Interviewer: The target is a Spaetzle domain-containing protein from Spodoptera: METFGLILLVVQISLMITSNATPWGVNSAIDVPEECKGQGFCTVRPPGYDKIEEELNHILPKQMIDFHARSSQPTNFRPEDDDDNCPTIVTSKSVYLYDNNDEEPDIIVQTKFIPQIVTQVNCAWSRMENGQECFKNLGLSPFGMKSSCREHSATRSLLVYDTRVKKVAIKNYTIPVCCSCHVTN

The starting binder is a nanobody: QVQLQESGGGLVQAGGSLRLSCAASERLSNIFSIGWFRQAPGREREFLAQIFLINDKTYYAESVKDRTTISRDNAKNTVYLEMNNLNADDTGIYFCAAELDNGRYWSGRTTYWGQGTQVTVSS

Modelled complex:
Amino acid sequence: METFGLILLVVQISLMITSNATPWGVNSAIDVPEECKGQGFCTVRPPGYDKIEEELNHILPKQMIDFHARSSQPTNFRPEDDDDNCPTIVTSKSVYLYDNNDEEPDIIVQTKFIPQIVTQVNCAWSRMENGQECFKNLGLSPFGMKSSCREHSATRSLLVYDTRVKKVAIKNYTIPVCCSCHVTN
Amino acid sequence: QVQLQESGGGLVQAGGSLRLSCAASERLSNIFSIGWFRQAPGREREFLAQIFLINDKTYYAESVKDRTTISRDNAKNTVYLEMNNLNADDTGIYFCAAELDNGRYWSGRTTYWGQGTQVTVSS
């Protein structure tokens, strides 16, 4: 009982599958800049993005552009009070890519008519681990506890471009959106 | 990916003033924030001041805010800490720290530290 040709075919098929490393990744329209690798969002306009923007301008209808521009206007937050439990910095940046590590990056739609600005909220250091307690006067130290500010994230939907099918889709991302005081052991 | 070099430490007389420098190997426009910490012998490292380099927003520890100023010089890629009215409790190793502006929008920020500079306040 030897030689099922099926065993050899399965092995050959498995080798062909593994030796056919995804050429689709090699044909990516855009490479992740070095300063953005492993960092999630990239706020640096990557080389070759001008061609992506040109393609997007031909694909996206004008009425979609008007709708998006109105809905993307930033809210006016002024968290500058030094008496807050958790002092913050609020930053807004245009995003171009999302680095999926060893996979193809997501290409974020970023055109003159559809600007996608991400606003994030980060904790200042003054009330974090090495700073002053953010719950003042609670007497946590005798119980082996400490209060400190931590960032919390929420979901943000962004328009992404699939260059292979020339279509725009919606994808969800996790963004730090607040800083709040927590008790930890 | 950023190197920080503190200078300006040493022996200072009580009641005197201190000006520390934190020179960065990157342009300040590529840095999210720079701040200062200190560590006295036998104590935990303590926050002193932070500047956010996109808008010059500053934060100070309550214990030192009345006598401390953090500032920047873009031409020299340097952030300064000035402290007045020094006393013996200000003795310790002073560290600058930085976070790069590298596009990250969620937790996992990386802090880069200088080697530290000794400040000793004499009576």

Where do they meet?

Designer: Numbering sequentially along each chain, the binder's framework, CDR2 and CDR3 surround target W125. CDR2 also covers target I89 and A124, while CDR3 reaches target Q39, F41 and K93. All structures and outcomes here are predictions, and none is a measurement.

Interviewer: What comes of the first step, F32I and I34M in CDR1 with D101Y in CDR3?

Designer: It scores below the starting baseline. Position 32 loses target I89 and N122, while 34 still only grazes target W125. Y101 trades a salt bridge with target K93 for contact with Q39 and a hydrogen bond to Q120. The pose shifts too, so no single substitution can be blamed.

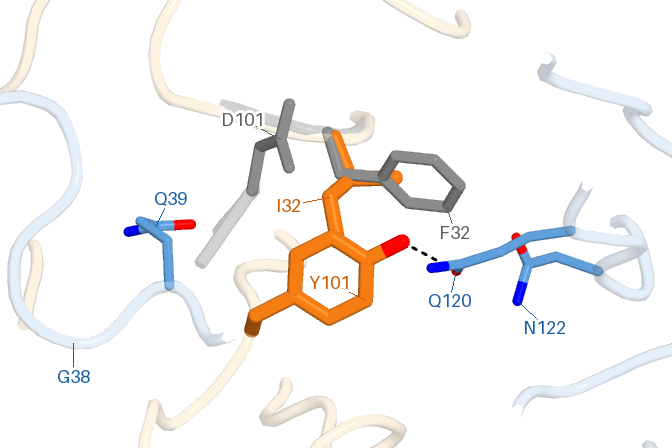
D101Y and F32I near target Q39, Q120 and N122, with old side chains gray, new ones orange and target residues blue. Dashes in these pictures mark polar contacts in a single prediction; the text goes by what most predictions agree on, which may be fewer bonds.

Interviewer: And F32I and D101Y with A98I, in CDR3?

Designer: Predicted affinity decreases sharply, with no reliable binding mode. The aromatic ring against target I89 and N122 is gone, as is the charge paired with target K93, but new contacts cannot be read.

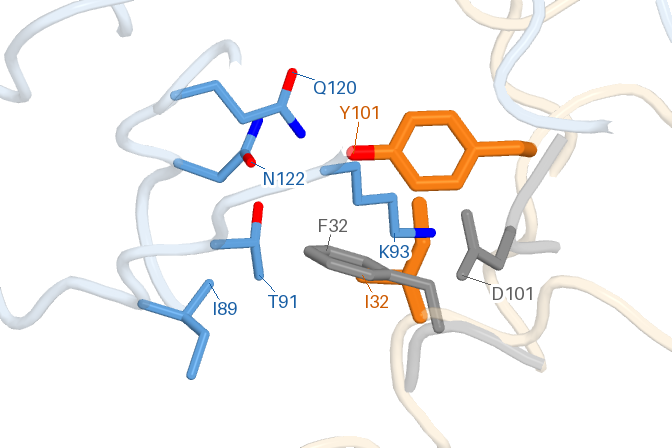
F32I and D101Y overlaid on the baseline pose, near target I89, K93 and Q120.

Interviewer: What about Q50W in CDR2?

Designer: That scores far below the baseline and cannot be placed confidently. Q50 lies against target W125 and hydrogen-bonds to its backbone. Tryptophan probably cannot reproduce that bond in the space available.

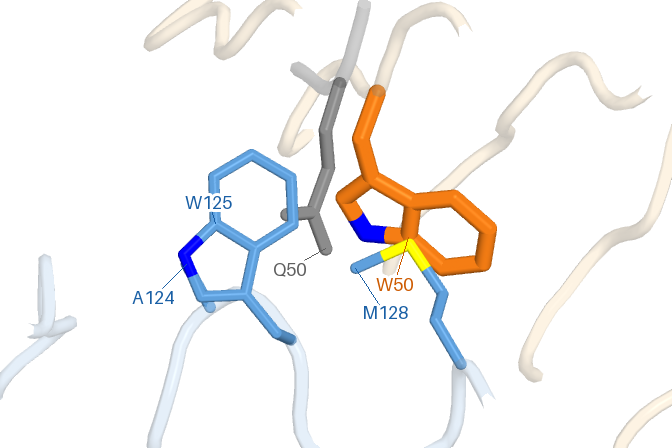
Q50W beside target A124, W125 and M128.

Interviewer: Suppose F32I and A98I come with W106E, in CDR3?

Designer: Predicted affinity increases, and all three enter the baseline. I32 loses target I89 and N122, position 98 still skims target W125, and E106 gives up the tryptophan's faint contacts with target Y98, T174 and P176. Binder T111 leaves target W125, but binder R104 gains target G40 and hydrogen bonds to target N101 and the D99 backbone. CDR3 may settle differently, though the substituted residues' own contacts do not explain the gain.

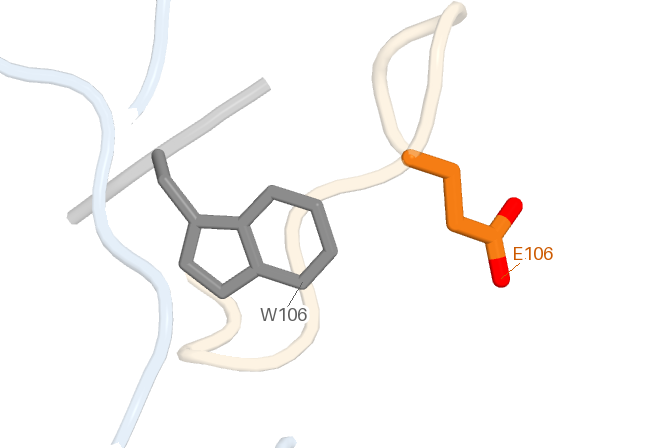
W106E, with no target residue close enough to draw.

Interviewer: How do N30D and I32V in CDR1 fare with F52L in CDR2?

Designer: They score far below the new baseline. D30 exchanges a hydrogen bond to target Q39 for one to T43 and a salt bridge with K93, and V32 reaches target I89. However, L52 keeps only I89 where phenylalanine also covered target A124, and binder I54 loses I89. Thinner hydrophobic cover may outweigh the added polar contacts.

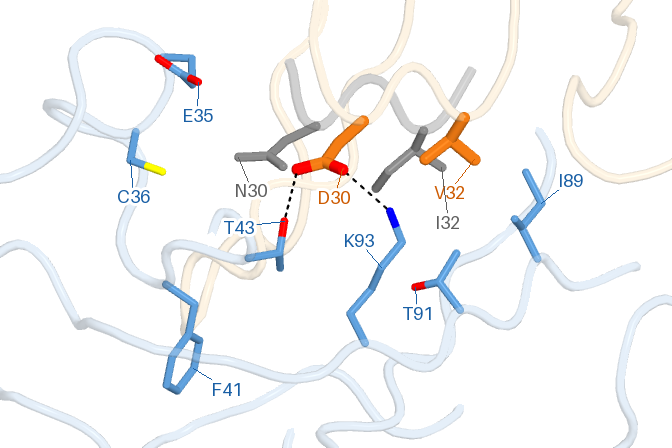
N30D and I32V near target T43, I89 and K93.

Interviewer: And S29L, in CDR1?

Designer: A large decrease in predicted affinity follows, with no dependable pose. S29 just brushes target E35, and a larger, greasy side chain may suit that acidic edge poorly.

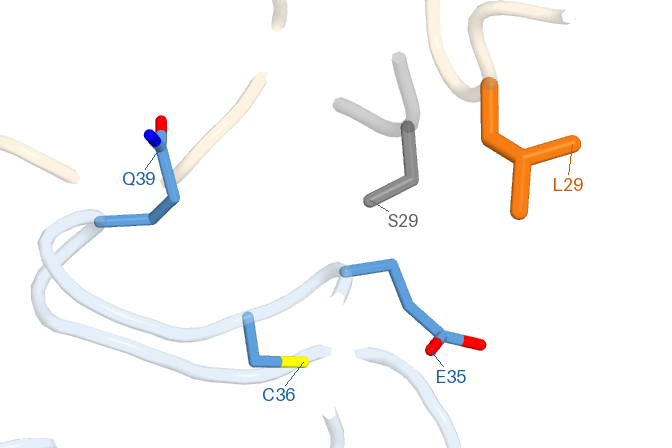
S29L near target E35, C36 and Q39.

Interviewer: What happens with I34L, Q50T and R109S, one in each CDR?

Designer: The variant scores far below the baseline, its placement unresolved. I34 was barely in contact with target W125, and R109 with target W125, M128 and E151. Threonine may be too short for Q50's bond to the W125 backbone, although this step cannot isolate that.

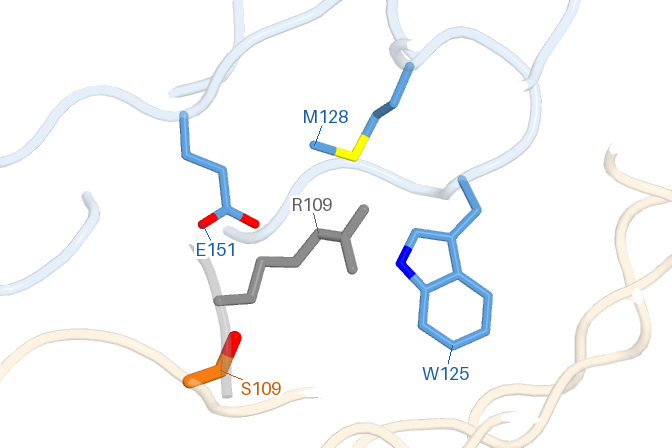
R109S overlaid on the baseline pose, near target W125, M128 and E151.

Interviewer: What does N55P do in CDR2?

Designer: Predicted affinity decreases steeply. Proline rests on target I89, which asparagine only grazed, and binder K57 joins it, while binder S29 and N30 gain contacts with target Q39. But binder I54 loses target I89 and binder R104 loses target G40. Proline's restricted backbone may distort the loop.

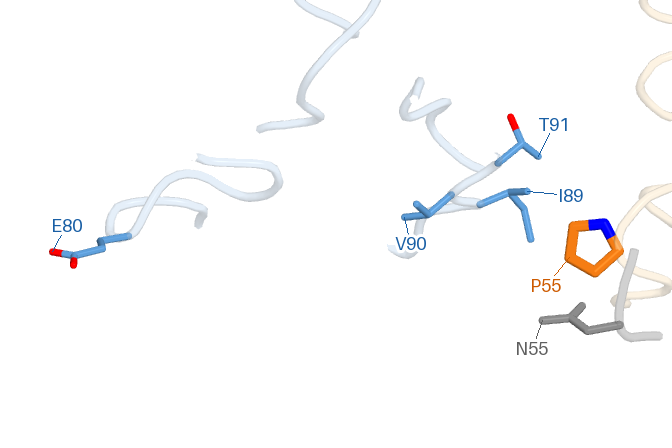
N55P beside target E80, I89 and T91.

Interviewer: How about S33D in CDR1, with G103D and Y105P in CDR3?

Designer: Together they score far below the baseline and yield no trustworthy complex. S33 sat at the fringe of target W125, G103 shared a backbone hydrogen bond with target Q39, and Y105 by now leaned on target P176. Replacing glycine and adding proline could both reshape CDR3.

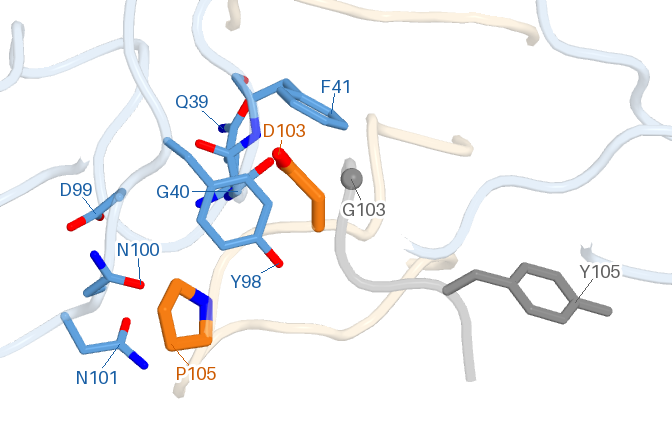
Y105P and G103D overlaid on the baseline pose, near target Q39, G40 and Y98.

Interviewer: And G35N, at the end of CDR1?

Designer: Predicted affinity decreases greatly, and the binder finds no convincing position. G35 lies just within reach of target W125, so having no side chain may leave room for that ring.

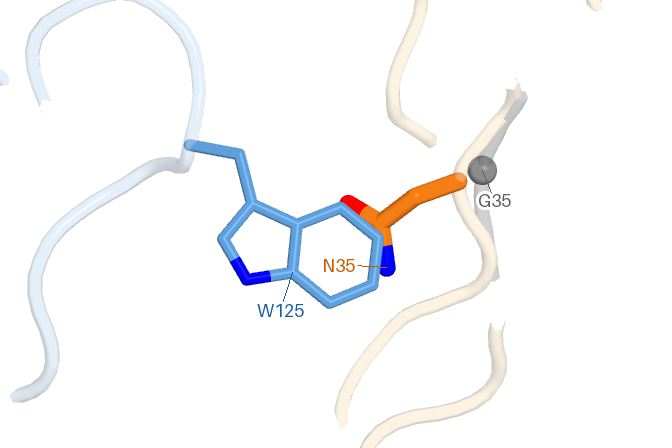
G35N overlaid on the baseline pose, beside target W125.

Interviewer: What of K57Y in CDR2, with D101Q and Y105P?

Designer: This set scores far below the baseline, with an uncertain pose. It removes a lysine near acidic target E80 and D82, the charge paired with target K93, and the ring against target P176. Any of these could matter.

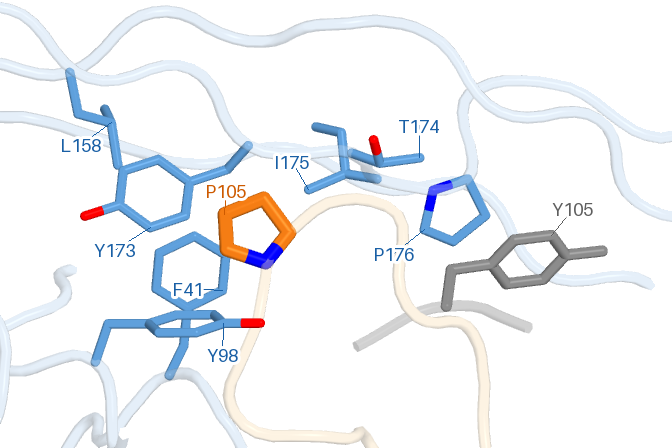
Y105P overlaid on the baseline pose, near target Y98, I175 and P176.

Interviewer: Take N30R and G35V, with E99M in CDR3.

Designer: Predicted affinity decreases heavily, and no clear pose emerges. N30 hydrogen-bonded to target Q39, and E99 lay against target W125. Methionine would remove a like-charge pairing with target E151, but any benefit is hidden, perhaps because valine at 35 crowds W125.

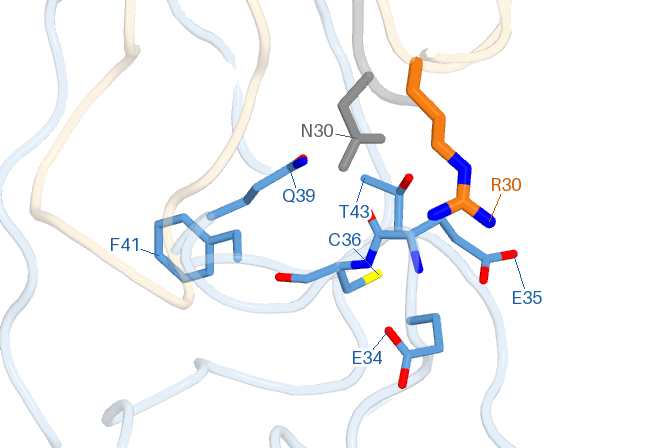
N30R overlaid on the baseline pose, near target E35, Q39 and T43.

Interviewer: And A97P, at the base of CDR3?

Designer: It scores below the baseline. Both residues contact target W125, but binder R104 loses target G40 and N101, suggesting that proline disturbs the loop further along.

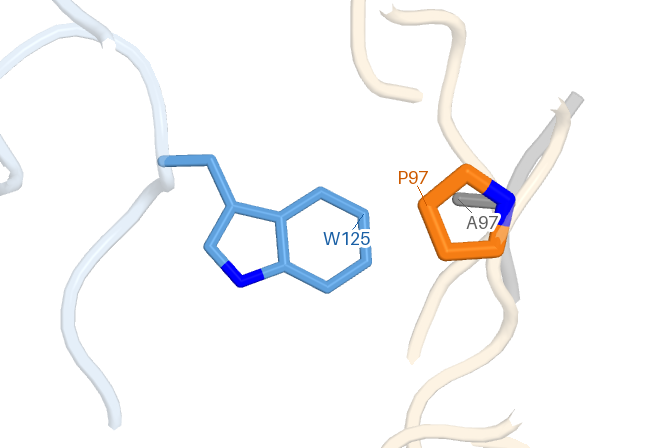
A97P against target W125.

Interviewer: What does G35Y give?

Designer: A large decrease in predicted affinity, without a credible pose. Like asparagine and valine, tyrosine adds bulk where glycine skirted target W125, which fits the idea that this space must stay open.

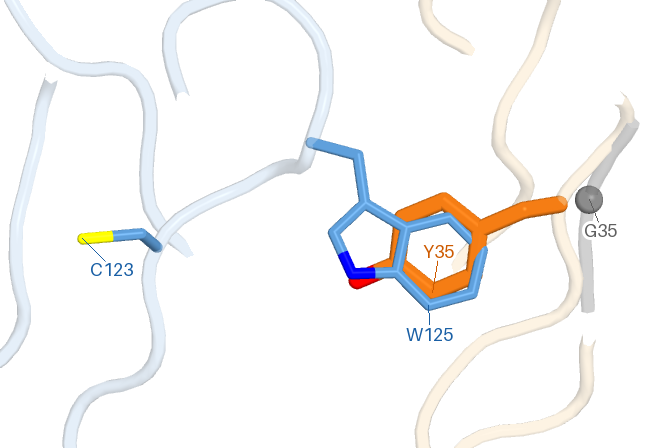
G35Y overlaid on the baseline pose, near target C123 and W125.

Interviewer: And S29R?

Designer: It scores far below the baseline. Arginine only brushes target E34 and E35, forming no salt bridge. The pose moves: binder E44 pairs with target K146, while binder R104 loses target G40, D99 and N101. With leucine also faring poorly, position 29 seems to prefer something small.

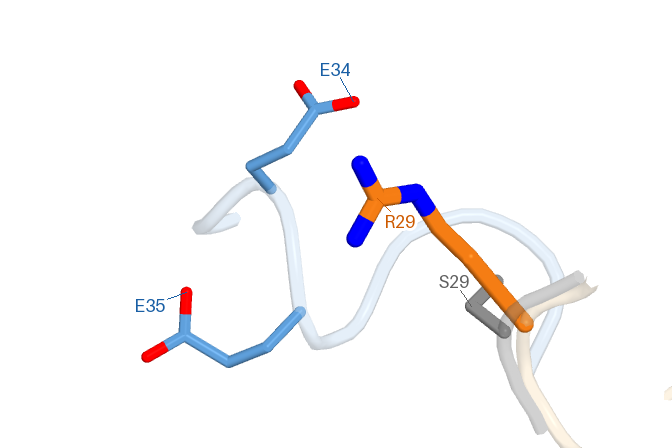
S29R near target E34 and E35.

Interviewer: What about D101Y by itself?

Designer: Predicted affinity increases, and the substitution is kept. Aspartate offered a salt bridge with target K93. Tyrosine nestles among target F41, T43, T91, K93, V118 and Q120, and hydrogen-bonds to the V118 backbone. A ring with a polar tip plausibly suits this partly hydrophobic pocket. Binder R104 loses target N101, but binder N30, L100 and T111 gain the target's F41 backbone, Q39 and W125, respectively.

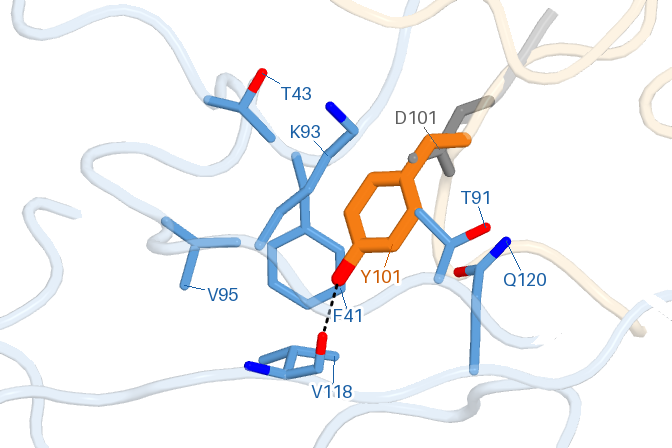
D101Y among target F41, T43, T91, K93, V118 and Q120.

Interviewer: Which design is best overall?

Designer: The one carrying F32I, A98I, D101Y and W106E: QVQLQESGGGLVQAGGSLRLSCAASERLSNIISIGWFRQAPGREREFLAQIFLINDKTYYAESVKDRTTISRDNAKNTVYLEMNNLNADDTGIYFCAIELYNGRYESGRTTYWGQGTQVTVSS

It scores above the start, with a moderately confident predicted interface. It differs from the low-scoring second step only by W106E, so that substitution matters in this combination. E106 now contacts target T174, and binder Y105, which originally lay near target F41 and K93, sits against target E151 and S153.

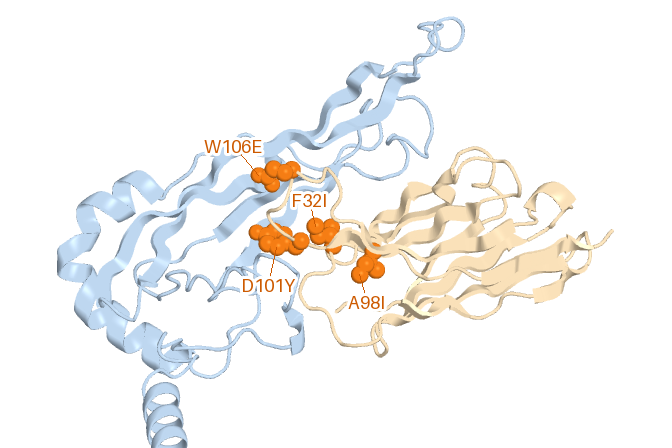
The final complex, target pale blue and binder pale orange, with substituted side chains as orange spheres.

Interviewer: So what does this target want from a binder?

Designer: The predictions favor enclosing target W125 with the binder's aromatic F37 and F47, small A97 and hydrogen-bonding Q50, with glycine at 35 leaving room. They favor hydrophobic cover of target I89, A124 and P87 by binder F52, I54 and Y59. They also favor tyrosine at 101 in the pocket around target F41 and V118, provided it comes with glutamate at 106, and they retain binder N30's hydrogen bonds to target Q39 and T43. They disfavor bulk at binder positions 29, 35 and 50, and proline at 55 or 97, with proline at 105 also suspect, though it never appears alone.